# Shaping a minibinder for Pseudo-HPr

The target is Pseudo-HPr, a protein from Gammaproteobacteria, and the sequence used here may be just one domain of it. Its binding site is a largely hydrophobic surface of strands, bordered by loops with both polar and nonpolar side chains. We start from a helical minibinder of 73 residues.

Target sequence: MFQLSQQDIHLGAAASGKQEAIRQVAAALTSAGCVSAAYVDGMLQRELQTSTYLGNGIAIPHGTTDTRDLVLNTGVQVFQFPQGIEWGEGQTAYVVIRYCRAFR

Starting binder sequence: MSIEEEIKKFLKIDEEKVPEPYRDLFRRFKKFMEDLLKNRKKYESYEEDPPYELVQVAKILMEYIMKKNGISQ

Structure prediction before any mutation:
């Protein structure tokens, strides 16, 4: 169970591409105390394996399995990119969201 | 309540009651949930962030947004 705040929802965001969008989500997760600062590297590495595009304009970037211990607290960050972010394979993400569940 | 019942409840939310800055976000959650109901096999292969967790997150997000903006009915 987690508590939302205004700082967890980012409307009207902009990024030059997928990697910058992932870095923005990771920075927000880090600032909120949900992940350690190194988690972003796991997110970028995971995206190289396969796209985290879910469908319907939504992407769900997350870290590699071996970065699970870098998730410190449960939380969510939601970014809306009105101009769209190319997510690979002709896919466009307009909502990029990461929900972190602390293992315990 | 089953995940199907939770999705159907979410889909009954009146879009015109959602505050305007959040309507695009709501529409995208709505489309995702409609797709999940119709195309379950498409989502069965997700390993780390199952689509069903996103249903709960979208519900919590919309409840927060509507409560913060004074939407009660």
């Amino acid at each position: 169970m987690f508590q939302l705040s205004q700082q967890d929802i980012h409307l009207g965001a902009a990024a030059s591409g997928k990697q910058e969008a992932i870095r923005q989500v990771a920075a927000a997760l880090t600032s909120a105390g949900c992940v350690s600062a190194a988690y972003v590297d796991g997110m970028l590495q995971r995206e190289l394996q396969t796209s985290t595009y879910l469908g319907n304009g939504i992407a769900i970037p997350h870290g590699t399995t071996d970065t699970r211990d870098l998730v410190l607290n449960t939380g969510v960050q939601v970014f809306q990119f009105p101009q769209g972010i190319e997510w690979g394979e002709g896919q466009t993400a307009y909502v990029v969201i990461r929900y972190c569940r602390a293992f315990r | 309540m089953s995940i199907e019942e939770e999705i159907k409840k979410f889909l009954k939310i009146d879009e015109e009651k959602v505050p305007e800055p959040y309507r695009d976000l709501f529409r995208r959650f709505k489309k995702f949930m409609e797709d999940l109901l119709k195309n379950r096999k498409k989502y069965e292969s997700y390993e780390e962030d199952p689509p069903y967790e996103l249903v709960q997150v979208a519900k919590i997000l919309m409840e927060y947004i509507m409560k913060k903006n004074g939407i009660s009915q």

Every structure and binding outcome here is a computational estimate, and none has been measured. Each variant is made from, and compared with, the best design so far, which we call the baseline.

## 1. R28S

Binder Arg28, in helix 2, rests against target Tyr94 and Val95. What happens when it shrinks to serine?

Prediction: The substitution is predicted to be harmless, and the baseline stays. Ser28 only grazes target Asn56, Ile58 and Val95, and binder Asp24 loses its hydrogen bond to target Gln80. Arginine's length and charge appear dispensable.

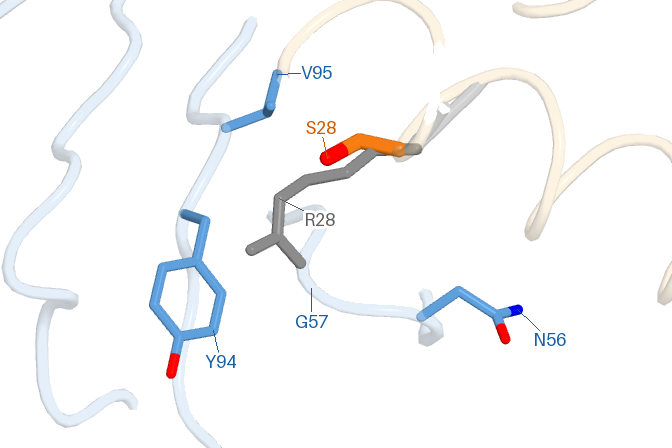
R28S beside target Asn56, Tyr94 and Val95, with the old side chain gray, the new one orange and target residues blue. Only one of the repeated predictions is pictured each time, with dashes for its possible hydrogen bonds; a bond that most other predictions lack is treated as absent in the text.

## 2. P21K and E48F

Binder Pro21, in a loop, brushes target Leu11, while Glu48 in helix 4 hydrogen-bonds to target His62. How do lysine and phenylalanine fare in their places?

Prediction: Predicted binding is about the same, so neither is kept. Lys21 lightly touches target Gln80, and Phe48 lies against target His62 and Arg68. Contacts along helix 2 also shift, and the gains and losses may cancel.

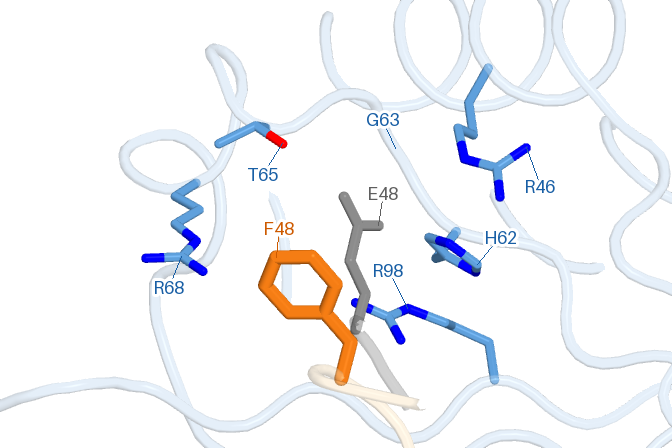
E48F, with target residues including His62, Thr65 and Arg68.

## 3. E48N

What if binder Glu48, the hydrogen-bond partner of target His62, becomes a shorter, uncharged asparagine?

Prediction: The predicted effect is neutral, leaving the baseline in place. Asn48 makes no consistent contact with the target, which suggests that the original bond contributes little.

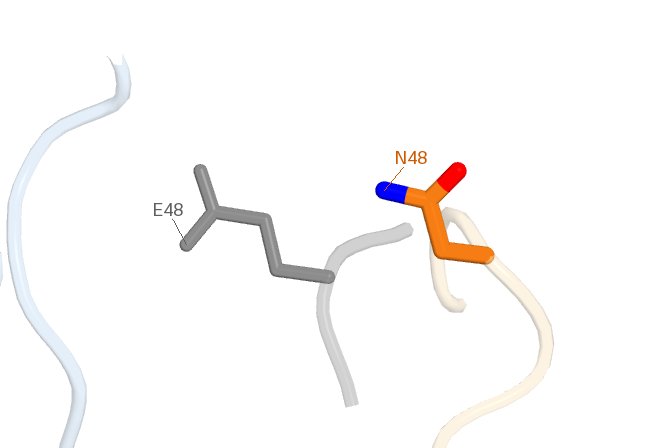
E48N, with the old binder overlaid on the new pose and no target residue near enough to draw.

## 4. D24A

Binder Asp24, in helix 2, hydrogen-bonds to target Gln80. Does it matter if alanine takes its place?

Prediction: Predicted binding hardly moves, and Asp24 stays. Ala24 just reaches target Gln80 and cannot form the bond. Water competes for polar groups, which may explain why such a bond is worth little.

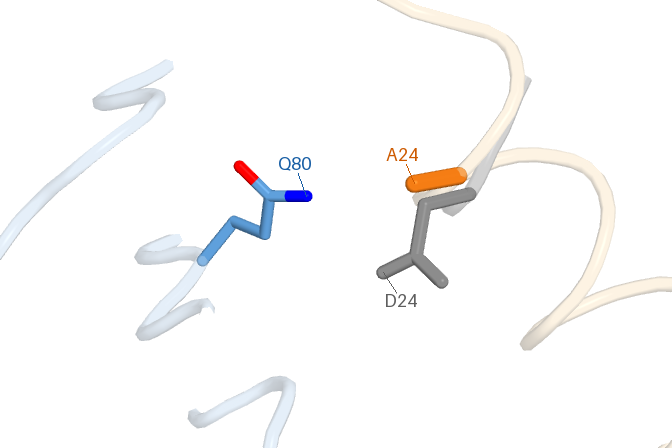
D24A beside target Gln80.

## 5. D49L

Binder Asp49, in helix 4, has no regular partner on the target. What does a hydrophobic leucine do here?

Prediction: Leucine is predicted to be neither helpful nor harmful and is set aside. It does settle against target Ile60 and Tyr99, so the contacts alone do not explain the lack of a gain.

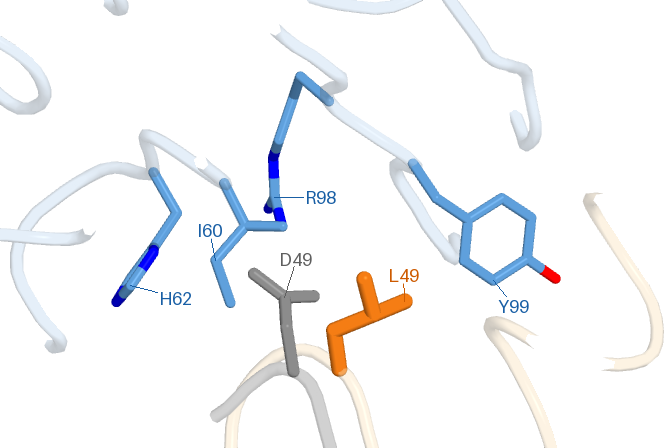
D49L with target Ile60, His62, Arg98 and Tyr99.

## 6. F29I

Binder Phe29, in helix 2, sits at the fringe of target Ile58 and Ile97. What follows from exchanging its ring for isoleucine?

Prediction: The exchange is predicted to be harmless but is not adopted. Ile29 skims target Ile58. Binder Leu54 trades target Ile97 for the target's own Leu54, while other helix 4 contacts come and go. In this baseline, the ring seems to carry little load.

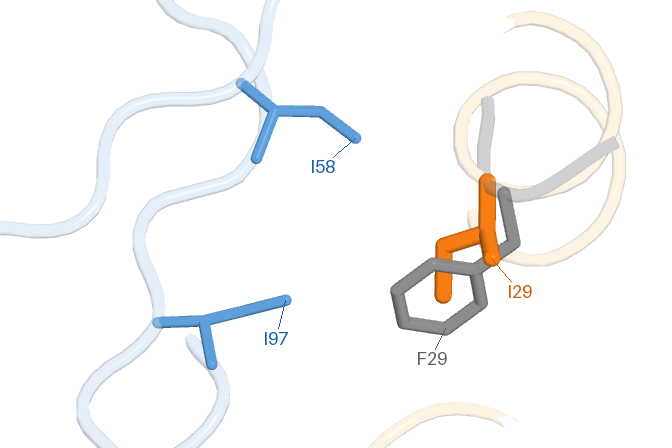
F29I near target Ile58 and Ile97.

## 7. R28V and I60M

Binder Arg28 touches target Tyr94 and Val95, and binder Ile60, in helix 4, touches target Phe2 and Leu4. What should we expect from valine and methionine, respectively?

Prediction: The pair is predicted to boost binding and becomes the new baseline. Val28 nestles against target Ile58 and Val95, Met60 contacts target Phe2, and binder Asp24 loses its bond to target Gln80. A compact nonpolar valine plausibly suits this hydrophobic patch better than arginine or serine, but the substitutions arrive together, so neither can claim the credit.

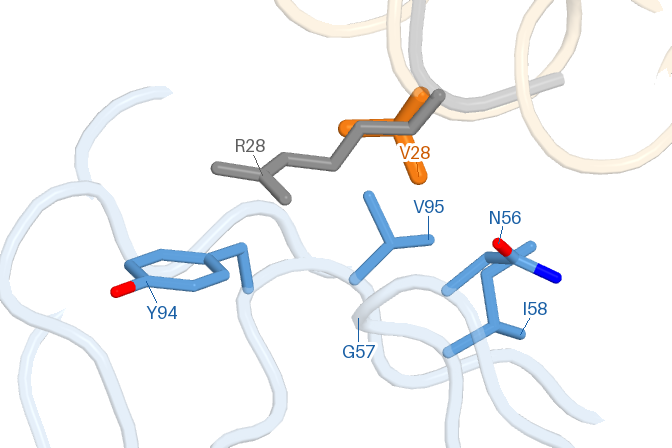
R28V among target Asn56, Ile58, Tyr94 and Val95.

## 8. Y22W

In the new baseline, binder Tyr22 of helix 2 leans on target Leu11. How does the larger tryptophan compare?

Prediction: The predicted effect is negligible, and tyrosine remains. Trp22 spans target Ile9 and Leu11, and nearby binder residues gain contacts, but helix 4 gives some up. The larger ring may simply redistribute the packing.

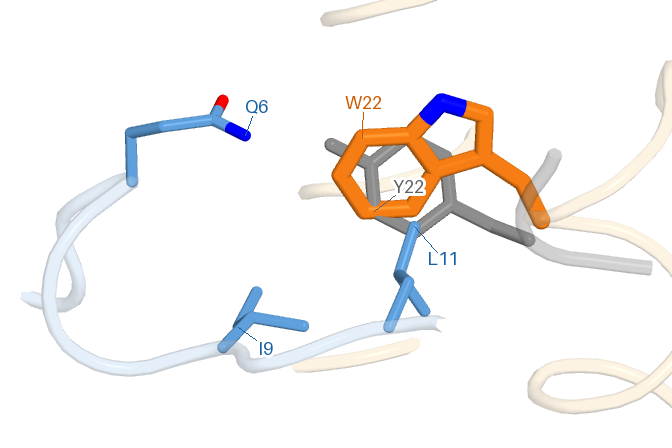
Y22W with target Gln6, Ile9 and Leu11.

## 9. L54A

The binder's Leu54, in helix 4, presses against target Ile58 and Ile97. What happens when it is cut back to alanine?

Prediction: Predicted binding is stronger, and L54A joins R28V and I60M in the baseline. Ala54 only grazes target Leu54, Ile60 and Ile97. However, binder Phe29 now engages target Ile58 and Val95, and binder Pro21 meets target Leu11, although binder Leu61, Tyr64 and Ile65 lose some interactions. Removing bulk may let helix 2 seat more closely on the hydrophobic surface.

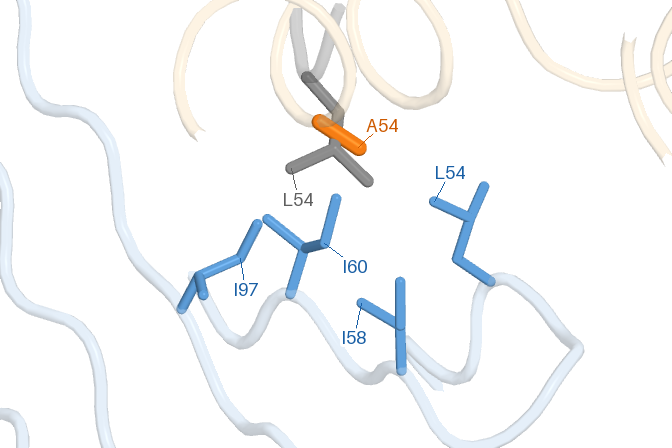
Binder L54A facing target Leu54, Ile58, Ile60 and Ile97.

## 10. D24P and P50D

Binder Asp24 now only brushes target Gln80, as binder Pro50 in helix 4 does target Leu54 and Ile60. What if the two swap residue types?

Prediction: The swap is predicted to be harmless, and the baseline holds. Pro24 stays marginal to target Gln80, Asp50 skims target Leu54, Ile60 and His62, and binder Pro21 loses its hold on target Leu11. Both substituted positions seem peripheral.

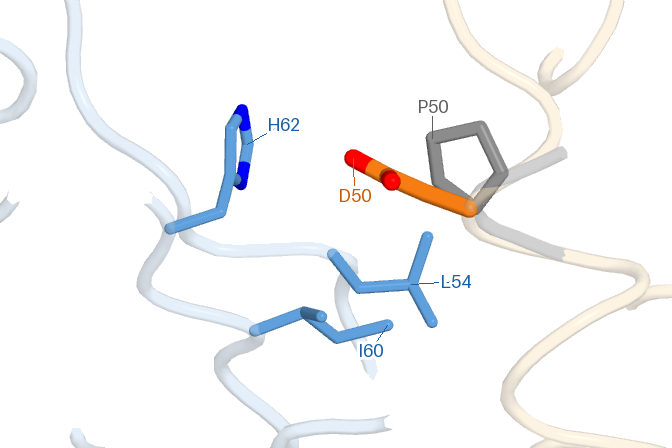
P50D near target Leu54, Ile60 and His62.

## 11. V28H and Y64L

Binder Val28 contacts target Ile58 and Val95, while binder Tyr64, in helix 4, covers target Leu4, Ser5, Gln6 and Ile9. Where do histidine at 28 and leucine at 64 take us?

Prediction: Together they are predicted to diminish binding and are discarded. His28 hydrogen-bonds to the backbone of target Asn56 and touches Tyr94 and Val95, but leaves Ile58. Leu64 reaches only target Leu4 and Ser5. Lost nonpolar coverage may outweigh the new hydrogen bonding, though either substitution could be responsible.

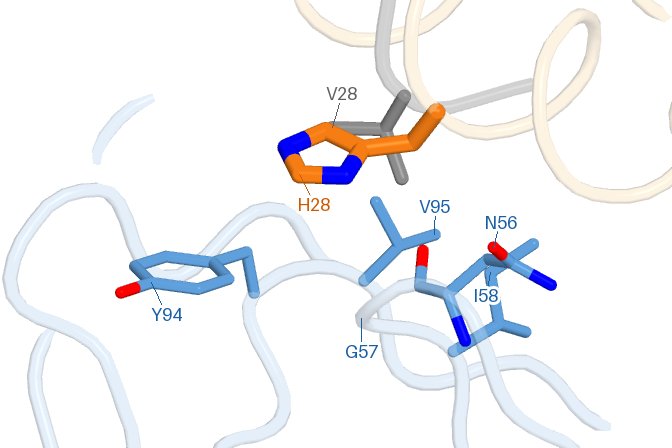
V28H among target Asn56, Ile58, Tyr94 and Val95.

## 12. F32W and P50D

Binder Phe32, in helix 2, lies on target Leu54 and Ile58, and binder Pro50 lightly touches target Leu54 and Ile60. What do tryptophan and aspartate change?

Prediction: Predicted binding stays level, so neither is carried forward. Trp32 keeps the old partners and adds target Asn56. Asp50 meets target Ile60 and hydrogen-bonds to His62. Position 32 apparently accepts either ring, and the cost of shedding water may offset the new polar contact.

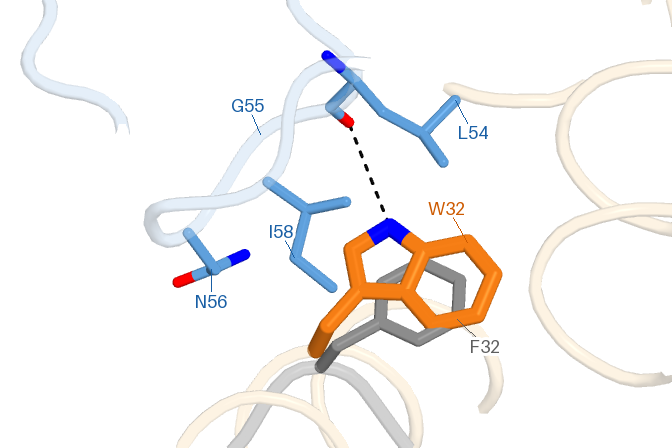
F32W against target Leu54, Gly55, Asn56 and Ile58.

## 13. P50E and M60I

Binder Pro50 skirts target Leu54 and Ile60, and binder Met60 now contacts target Phe2, Leu4 and Tyr99. What if the first becomes glutamate and the second returns to isoleucine?

Prediction: The predicted effect is neutral, and the baseline is retained. Glu50 rests on target Ile60 and hydrogen-bonds to His62, while binder Ile60 touches target Phe2 and Leu4. This hints that methionine is not essential, although Glu50 could be masking a loss.

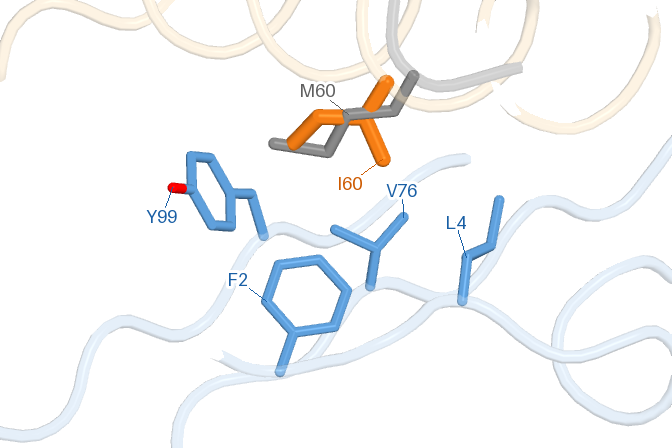
M60I with target Phe2, Leu4, Val76 and Tyr99.

## 14. Y46E

From a loop, binder Tyr46 lies against target Leu54 and hydrogen-bonds to the backbone of target Tyr53 and Leu54. How does the design respond to glutamate here?

Prediction: The substitution is predicted to be harmless, though it is not kept. Glu46 has no lasting contact with the target. The contacts do not explain why this loss is tolerated.

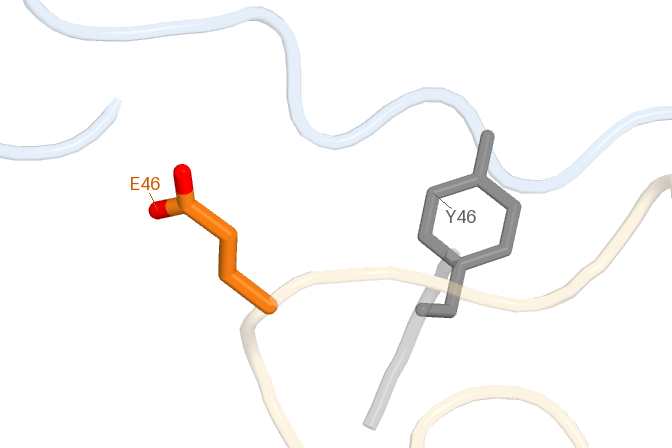
Y46E, with the old binder superimposed on the new pose and no target residue within drawing range.

## 15. F29L and D49E

Binder Phe29 now sits against target Ile58, Val95 and Ile97, and binder Asp49 forms a salt bridge with target Arg101. What comes of changing them to leucine and glutamate?

Prediction: The predicted effect is negative, so both original residues stay. Leu29 scarcely reaches target Ile58, and Glu49 finds no stable partner. Lost packing, the lost salt bridge or both may be the cause. F29I and D49L were tolerated earlier, perhaps because neither position was closely engaged in the starting design.

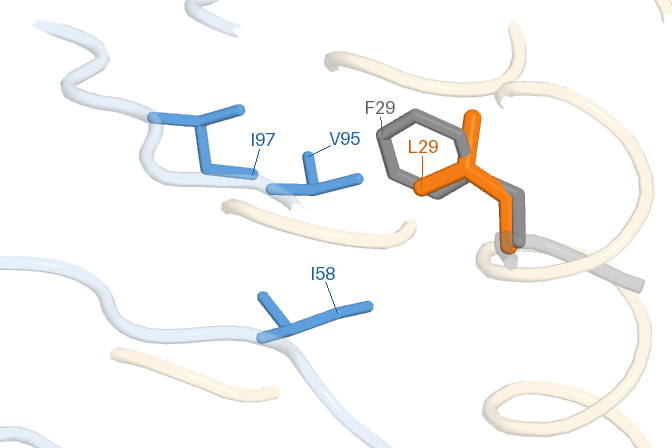
F29L near target Ile58, Val95 and Ile97.

## 16. P21K and L61M

Binder Pro21 touches target Leu11, and binder Leu61, in helix 4, touches target Leu4 and Ile9. How do the more flexible lysine and methionine behave?

Prediction: Little changes in predicted binding, and the baseline stands. Lys21 maintains the contact with target Leu11, while Met61 only brushes target Leu4, Ile9 and Val78. Binder Tyr64 regains a hydrogen bond to the backbone of target Gln6, possibly compensating for the looser fit.

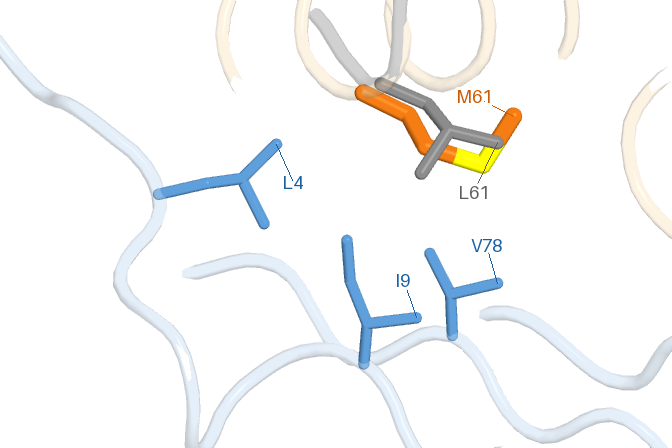
L61M beside target Leu4, Ile9 and Val78.

## 17. K31R and Y64Q

Binder Lys31, in helix 2, grazes target Asn56, and binder Tyr64 stretches across target Leu4, Ser5, Gln6 and Ile9. What is the effect of arginine at 31 with glutamine at 64?

Prediction: Predicted binding is weaker, and the variant is dropped. Arg31 remains at the edge of target Asn56. Gln64 contacts only target Leu4, hydrogen-bonding to its backbone, and binder Pro21 slips from target Leu11. Loss of the broad tyrosine ring is the likelier cause, as variant 11 also removes it, but no variant changes position 64 alone.

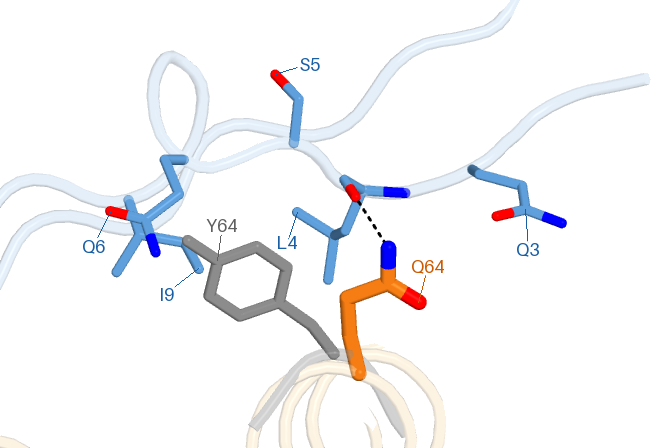
Y64Q alongside target Leu4, Ser5, Gln6 and Ile9.

## What this target asks of a binder

The best design is variant 9, which carries R28V, L54A and I60M and has stronger predicted binding than the start, with a confidently modelled interface.

Final binder sequence: MSIEEEIKKFLKIDEEKVPEPYRDLFRVFKKFMEDLLKNRKKYESYEEDPPYEAVQVAKMLMEYIMKKNGISQ

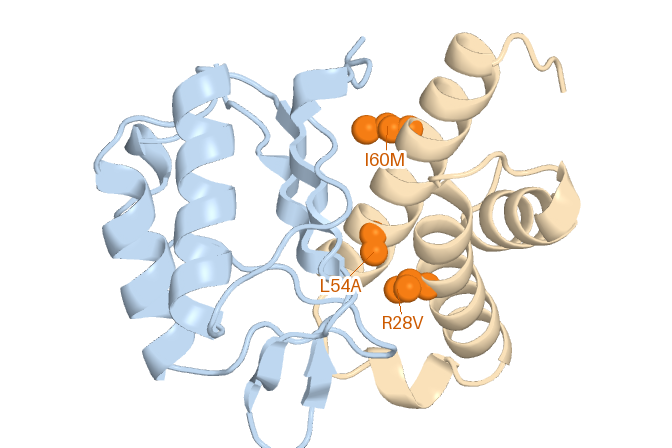
The final complex, with the target pale blue, the binder pale orange and the side chains from R28V, L54A and I60M as orange spheres.

The predictions favor a well-fitted nonpolar core. In helix 2, binder Leu25, Val28, Phe29 and Phe32 cover target Leu54, Ile58, Val78, Val95 and Ile97, with a compact side chain at 28 and aromatic rings at 29 and 32. Beside them, binder position 54 does better as alanine than as leucine, the only gain traced to a single substitution.

Along helix 4, hydrophobic binder residues at 57, 60 and 61 and a broad ring at 64 cover target Phe2, Leu4, Ile9 and Tyr99. At the rim, acidic binder Asp49 and Glu53 pair with target Arg101, and binder Asp35 and Tyr43 hydrogen-bond to target Asn56. Of these rim residues, only Asp49 is tested here.

The predictions give little reason to pursue hydrogen bonds to target His62 or Gln80. Once the core is seated, they argue against giving up the binder's rings at 29 and 64, valine at 28 or the Asp49 salt bridge, although each of these cautions rests on paired substitutions.